# Nanobody loop swaps against a PilT domain protein

Target, a PilT domain-containing protein from the TACK group: MRLIDTSVLIEDVKKGVYEEGAISSITLIEVLRGIAPEKRVMVKELLEKSYELKSLDNEAILKYCELYDALKEKENLIRDADLLIASVAIAKNLELMTKDKDFERQKDLGLKLKLEK

Starting nanobody (VHH): EVQLVESGGGLVQAGGSLRLFCAASGFTSPFVLLAWLRQAPGKRREWVADILGETLTKYADSVKDRFTISRDNAKNTVSLQMNSLKPEDTAIYFCARGNLFVSYSESGEDPPYTYWGQGTQVTVSS

Predicted starting complex, target first:
């Protein structure tokens, strides 16, 4: 099972294509904020029915801090949302599917990555 | 490839009922927003109703409580049940795919509808 990043999920929705997998609560937020307010509750329910939701738990929180320190030391920080998603993927031992090359910075830190074109 | 094909149009007396169908092929996702729009003679195309999944429906005020949109994902069809028809409902009715991520956009970057059927004529006589 793969963790599907926001960029891939949005593209799949736009293309009318479905791929089985998991999504993080961070991806759920990022997708929903791009949805008209009156449709958010139903879209949230549909996303939760269609994907396995991976929450930001205690292990992922601590992993975020480890990644933040490591990347900050190298002056190589990425967006907080992406770092949180990577932390969930590592904490849950899931391969992350994304179109965003910025995630490559975390491969040496334990992120399993599938880059989509 | 994505295709939308409307059917079920015809001539009907005022106060009557008619059911339109849209066959929607080429989609494998439950996240496809489908809509009915209509264009009366000499007028601009207007939104009538939309549906996401099987239960998220919305209607224009002019058809609220008279029209019902429904969707059968197993058959890849969307229907529009039209009751208490009026002469002003006379139009070509189109099935279209809506852009789910467009809330208030009037920009040219992401059009509000991306795929269109060819339309079906509904004529309501007085």
């Amino acid at each position: 099972m793969r963790l599907i990043d926001t960029s891939v999920l949005i593209e799949d929705v736009k293309k009318g294509v479905y791929e089985e997998g998991a999504i993080s609560s961070i991806t759920l937020i990022e997708v929903l904020r791009g949805i008209a307010p009156e449709k958010r509750v139903m879209v949230k329910e549909l996303l939760e029915k269609s994907y396995e939701l991976k929450s930001l738990d205690n292990e992922a929180i601590l992993k975020y801090c480890e990644l933040y320190d490591a990347l900050k030391e190298k002056e190589n920080l990425i967006r907080d949302a992406d770092l949180l998603i990577a932390s969930v993927a590592i904490a849950k031992n899931l391969e992350l599917m994304t179109k965003d090359k910025d995630f490559e910075r975390q491969k040496d830190l334990g992120l399993k990555l599938k880059l989509e074109k | 490839e994505v295709q939308l094909v409307e059917s079920g149009g015809g001539l009907v007396q005022a106060g009557g009922s008619l059911r339109l169908f849209c066959a929607a092929s080429g989609f494998t996702s439950p996240f496809v927003l489908l809509a009915w729009l209509r264009q009366a003679p000499g007028k601009r195309r207007e939104w009538v109703a939309d549906i996401l999944g099987e239960t998220l429906t919305k209607y224009a005020d002019s058809v609220k409580d008279r029209f019902t949109i429904s969707r059968d994902n197993a058959k890849n069809t969307v229907s529009l049940q039209m009751n208490s028809l009026k002469p002003e409902d006379t139009a070509i009715y189109f099935c279209a795919r809506g852009n789910l991520f467009v809330s208030y956009s009037e920009s040219g970057e992401d059009p509000p509808y991306t795929y269109w059927g060819q339309g079906t004529q509904v004529t309501v006589s007085s």

The site on the target combined hydrophobic helix residues (Val13, Met42, Leu46, Leu47), a loop from Gly16 to Tyr18, and a stretch from Gly34 to Lys39. The binder's CDR1 lay along the Gly16 loop and reached Leu46, CDR2 touched Met42, and CDR3 sat against Val13, Lys14 and Ile35. Numbering is sequential along each chain and follows no antibody scheme.

All structures and binding effects here were inferred by computation, and none was measured. Each mutant was made from the incumbent, the best design up to that point.

## CDR1 and the Gly16 loop

The first mutant was P30R/V32L/R97K. In CDR1, Pro30 had rested against the target's Tyr18 and Leu46, and Val32 had grazed Gly16. CDR3's Arg97 had hydrogen-bonded to the target backbone at Val13 and Lys14. The set was computed to be neutral, so the starting design stayed. Arg30 kept the Tyr18 contact and bonded to the target's Ser50, but Leu32 and Lys97 found no steady partner, and the backbone bonds from CDR1 to Gly16 disappeared. Gains and losses may have cancelled.

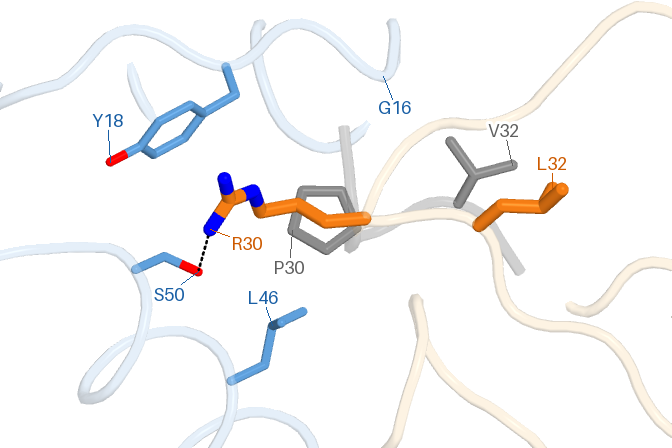
P30R and V32L near the target's Gly16, Tyr18, Leu46 and Ser50, with old side chains gray, new ones orange and target residues blue. Throughout, dashed lines are the polar contacts of just the one model drawn; the text counts only contacts that most of the models share.

F27L changed a CDR1 phenylalanine that only brushed the target's Gly16. It was expected to hurt and was dropped. Leu27 made no lasting contact, while the binder's Phe101 picked up the target's Gly34. The contacts did not explain the penalty, though the ring may have supported the shape of CDR1.

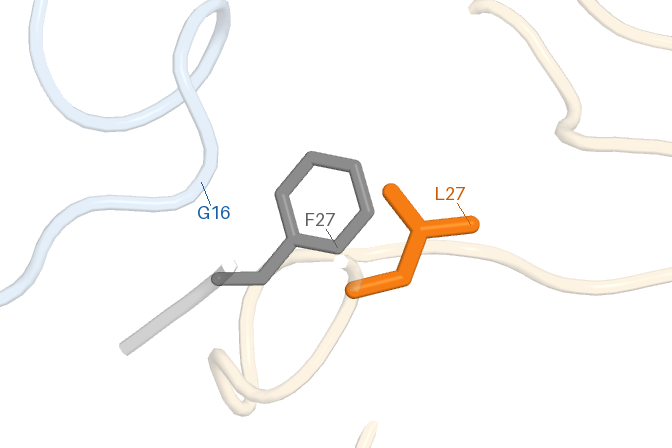
F27L beside the target's Gly16.

## From the Val13 patch to Lys39

V32Q/L52Y/F101L involved all three loops. Val32 and Leu52 had made only glancing contact with the target's Gly16 and Val43, respectively, whereas Phe101 had covered its Ile10, Val13, Lys14, Val31 and Ile35. The mutant was computed to be strongly unfavorable and was discarded. It could not be placed reliably on the target. Losing a broad ring from that largely hydrophobic patch was a plausible cause, but the three swaps could not be separated.

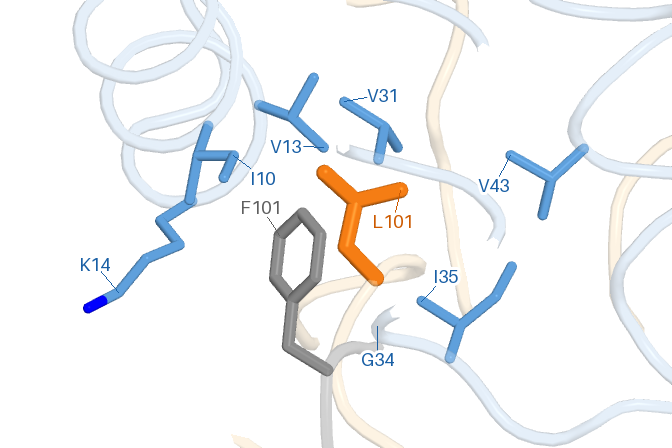
F101L among the target's Ile10, Val13, Lys14, Val31 and Ile35.

L33E put an acid in CDR1 where leucine had leaned on the target's Lys39. This swap was expected to help, and the mutant became the incumbent. Glu33 kept the packing and added a salt bridge to the lysine. In CDR3, the backbones of Asn99 and Leu100 gained hydrogen bonds to the target's Lys39 and Ala36, although Phe101 let go of Ile10 and Val31. A polar partner probably suited the lysine's charged tip, which leucine cannot satisfy.

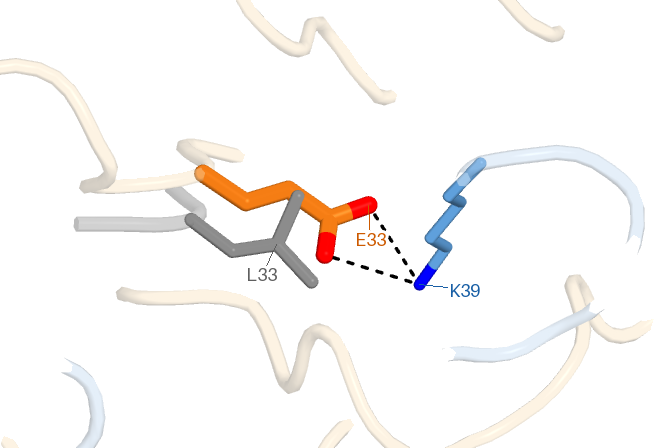
L33E next to the target's Lys39.

F101R/S103G/Y104R altered CDR3. Phe101 had lain against the target's Val13, Lys14, Gly34 and Ile35, and Ser103 had skimmed Ala36 to Glu38. Tyr104 had contacted Glu38 and Lys39, with a backbone bond to the former. The combination was computed to be unfavorable and was not kept. Gly103 made a backbone bond to the target's Gly34, but Arg101 hardly reached Ile35 and Arg104 held nothing steadily. The binder shifted, breaking CDR1's backbone pairing with Gly16. Added positive charge near the target's lysines may have compounded the loss of two rings.

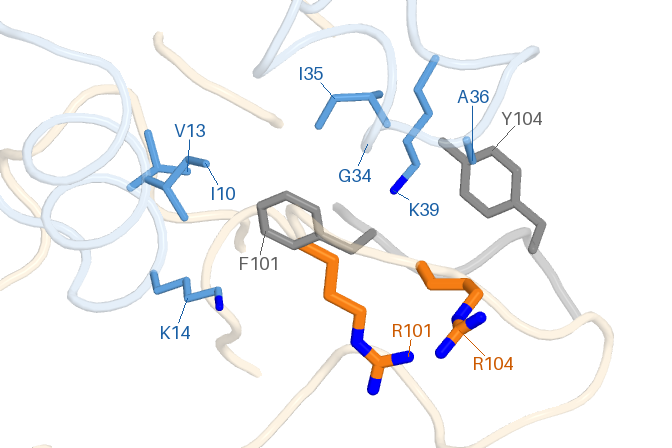
F101R and Y104R with the target's Val13, Lys14, Gly34, Ile35 and Lys39.

## The Leu46 helix and the CDR3 backbone

F31I replaced a CDR1 ring that sat on the target's Leu46, Leu47 and Tyr51. Computed to be favorable, it joined L33E in the incumbent. Ile31 kept both leucines and touched Val43 in place of Tyr51. A compact, branched hydrophobe seemed to fit this helix face better than a flat ring.

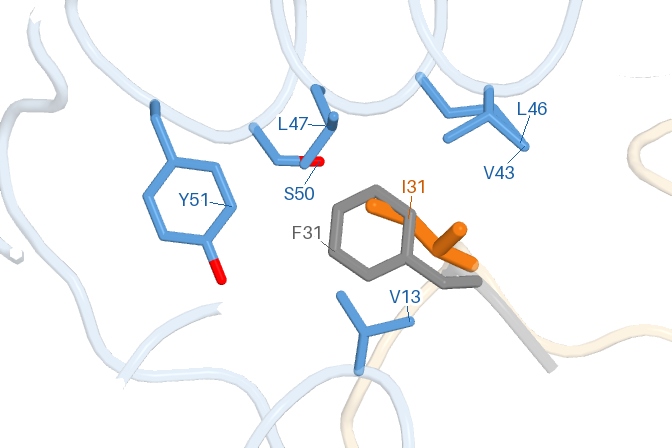
F31I with the target's Val43, Leu46, Leu47 and Tyr51.

In L100R, the outgoing CDR3 leucine had paired its backbone with that of the target's Ala36. The swap was expected to hurt badly, and the incumbent stood. The binder moved, leaving Arg100 just within reach of the target's Lys39, which lost its packing with Glu33 and its bond to Asn99. Repulsion between arginine and lysine may have disturbed that network.

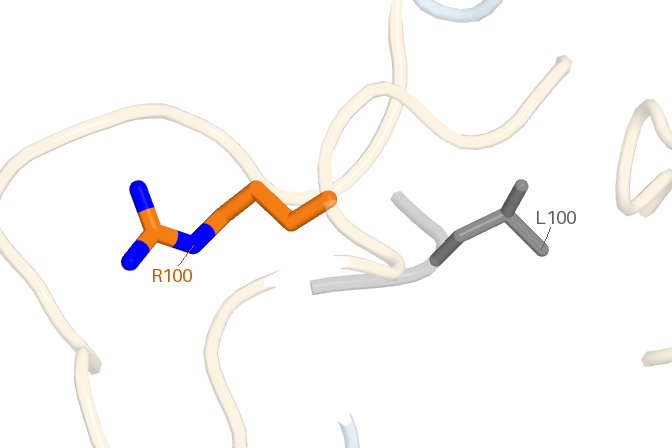
L100R, with the earlier binder overlaid on the mutant's pose.

Next came I31T/R97K/V102A. Ile31 had nestled against the target's Val43, Leu46 and Leu47, Arg97 had bonded to the backbone of Val13 and Lys14, and Val102 had offered its own backbone to Lys39. The result was computed to be highly unfavorable, and none of the swaps was retained. Thr31 held only Leu46, Lys97 only Lys14, and Ala102 nothing consistently. The bond from the binder's Asn99 to Lys39 also went. Thinning several contact points at once probably explained the size of the drop.

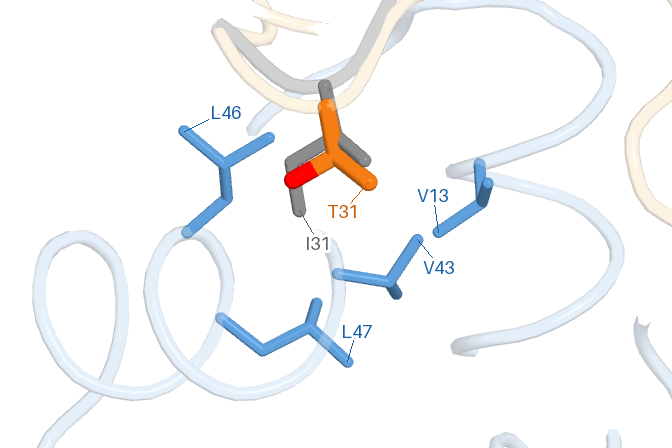
I31T facing the target's Val13, Val43, Leu46 and Leu47.

## The CDR1 edge near Tyr18

F27R revisited the phenylalanine lying at the fringe of the target's Lys15 and Gly16. Arginine was expected to hurt, so Phe27 remained. Arg27 reached the target's Tyr18, but the binder's Thr28 lost its bonds to Gly16 and Tyr18, and Arg97 lost its bond to Val13. Together with F27L, this suggested that the ring helped organize the loop.

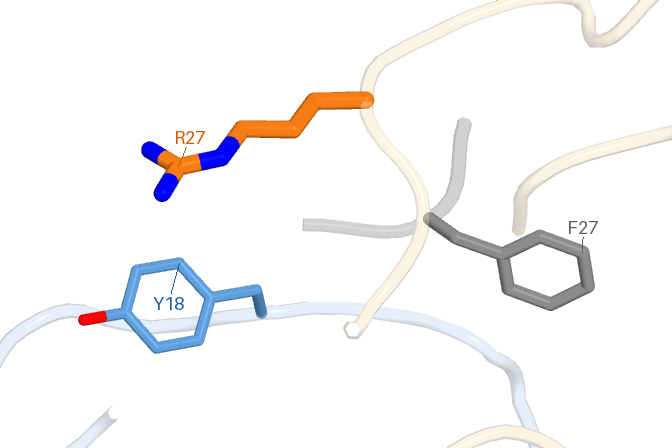
F27R near the target's Tyr18, with the earlier binder superimposed on the mutant's pose.

## CDR2, CDR3 and the Glu38 to Leu46 stretch

L56Y/F101W/Y104K spanned two loops. CDR2's Leu56 had touched the target's Lys39 and Met42. In CDR3, Phe101 had covered Val13, Lys14, Gly34 and Ile35, and Tyr104 had engaged Glu38 and Lys39. The trio was computed to be favorable, and all three swaps entered the incumbent. Tyr56 lay across the target's Met42 and Leu46 and hydrogen-bonded to Glu45. Trp101 kept the same partners, while Lys104 only grazed Glu38. Larger rings or a positive charge near Glu38 could have contributed, but no single swap could be credited.

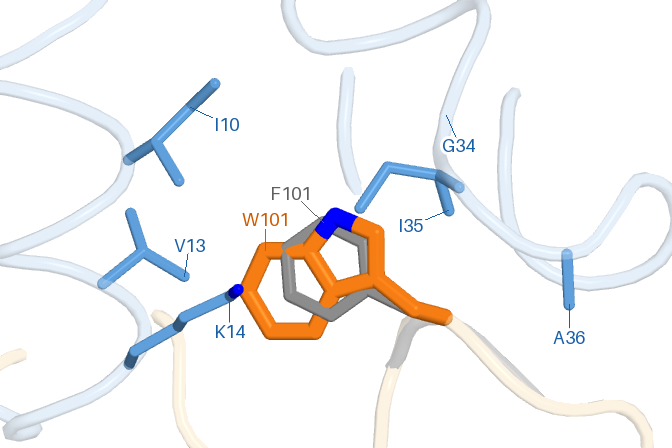
F101W against the target's Val13, Lys14, Gly34 and Ile35.

W101F reversed one of those swaps, at the tryptophan resting on the target's Val13, Lys14, Gly34 and Ile35. It was expected to make little difference, and Trp101 stayed. Phenylalanine touched the same residues, though the binder's Val102 lost its backbone bond to Lys39. Either ring apparently sufficed, so tryptophan was unlikely to account for the preceding gain.

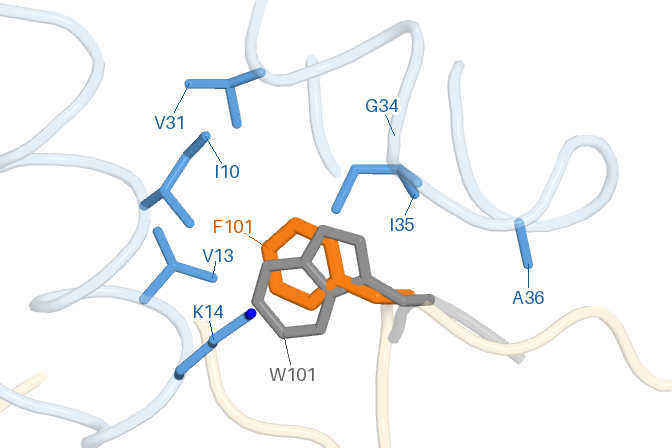
W101F with the target's Ile10, Val13, Lys14, Gly34 and Ile35.

E33Q removed the charge from the CDR1 residue that formed the salt bridge with the target's Lys39. The computed effect was neutral, leaving Glu33 in place. Gln33 hydrogen-bonded to the same lysine, which implied that a polar partner mattered more than a full negative charge.

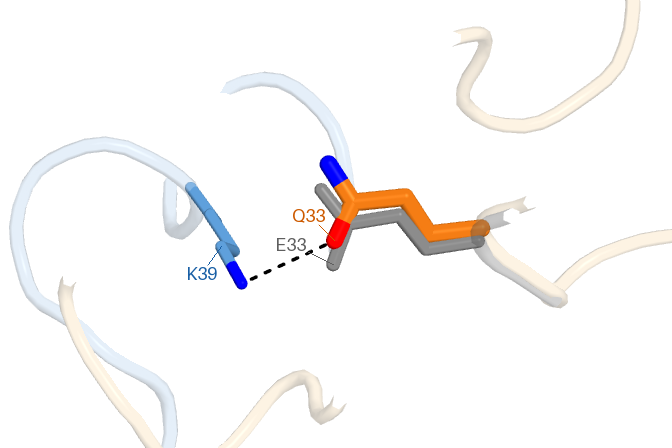
E33Q beside the target's Lys39.

S103M exchanged a CDR3 serine that by then hydrogen-bonded to the target's Glu38. This mutant was computed to be unfavorable and was set aside. Met103 found no stable contact, and the backbone bond from Val102 to the target's Lys39 vanished. A small hydroxyl group likely suited this charged spot better than a long nonpolar chain.

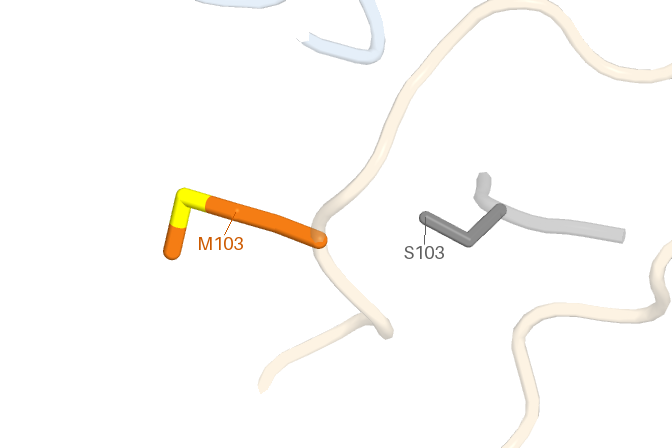
S103M, with the earlier binder aligned onto the mutant's pose.

Y56D took out the CDR2 tyrosine that contacted the target's Met42, Glu45 and Leu46. It was expected neither to help nor to hurt, and the incumbent was unchanged. Asp56 touched only Met42, while the binder's Ile31 and Leu52 gained contacts with Val13 and Lys39, respectively. Those may have compensated, or the tyrosine's contacts may have been worth less than they looked.

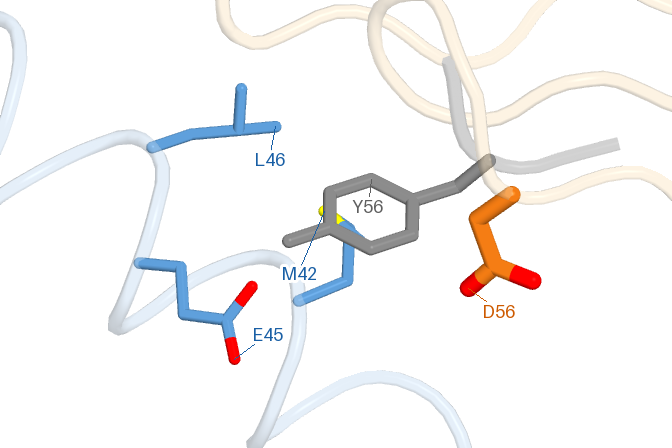
Y56D alongside the target's Met42, Glu45 and Leu46.

## Ser29 at the Gly16 loop

S29F/L52Y/W101D changed one residue in each CDR. Ser29 had paired backbones with the target's Gly16 and also touched Val17. Leu52 had rested on Met42 and Leu46, and Trp101 on the patch around Val13 and Ile35. The set was expected to hurt severely and was rejected. No dependable binding arrangement emerged. An acid on the hydrophobic patch or crowding at either new ring could have been responsible. The earlier mutant that could not be placed also combined L52Y with loss of the ring at 101, so those two causes remained entangled.

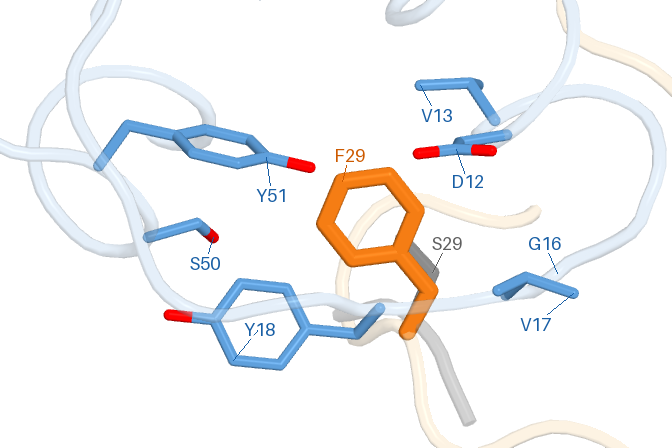
S29F near the target's Val13, Gly16, Val17 and Tyr18.

S29L changed only that serine, which sat against the target's Gly16 and Val17. Leucine was computed to be unfavorable and was not adopted. It kept the backbone bond and added contacts with the target's Val13 and Tyr18, but neighboring Thr28 lost its bond to the Tyr18 backbone. The extra bulk probably disturbed the close fit between the two loops.

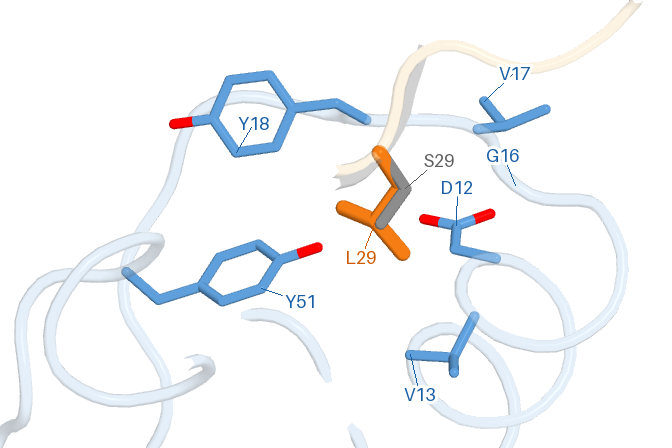
S29L among the target's Asp12, Val13, Gly16, Val17 and Tyr18.

## The whole interface

The best design carried F31I/L33E/L56Y/F101W/Y104K. It was computed to be far more favorable than the start, with a confidently predicted interface.

Its sequence: EVQLVESGGGLVQAGGSLRLFCAASGFTSPIVELAWLRQAPGKRREWVADILGETYTKYADSVKDRFTISRDNAKNTVSLQMNSLKPEDTAIYFCARGNLWVSKSESGEDPPYTYWGQGTQVTVSS

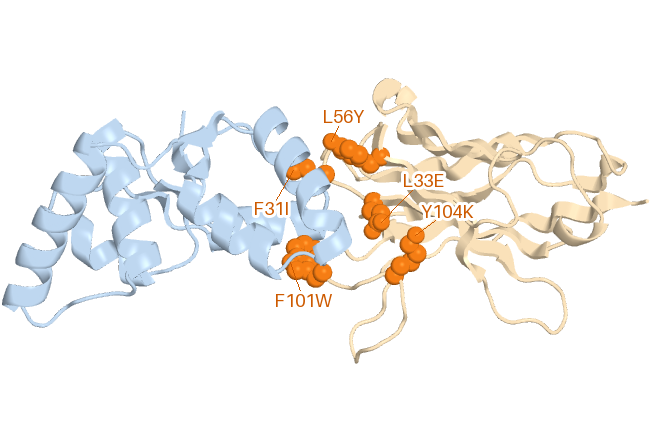
The final complex, with the target pale blue, the binder pale orange and side chains that differ from the start as orange spheres.

The predictions favored a branched hydrophobe at binder position 31 against the target's Leu46 and Leu47, and glutamate or glutamine at 33 for its Lys39. At 101 they favored phenylalanine or tryptophan over the Val13 and Ile35 patch, although nonaromatic residues were tried only in combinations. Position 56 accepted tyrosine or aspartate, and the effect of Lys104 was never isolated.

They also favored preserving the hydrogen bonds around those positions: binder Thr28 and Ser29 to the target's Gly16 loop, Arg97 to the backbone of Val13 and Lys14, the CDR3 backbone to Ala36 and Lys39, and Ser103 to Glu38. The binder changes they argued against were bulk at 29, arginine at 100, methionine at 103, and replacing Phe27, which mattered despite hardly touching the target.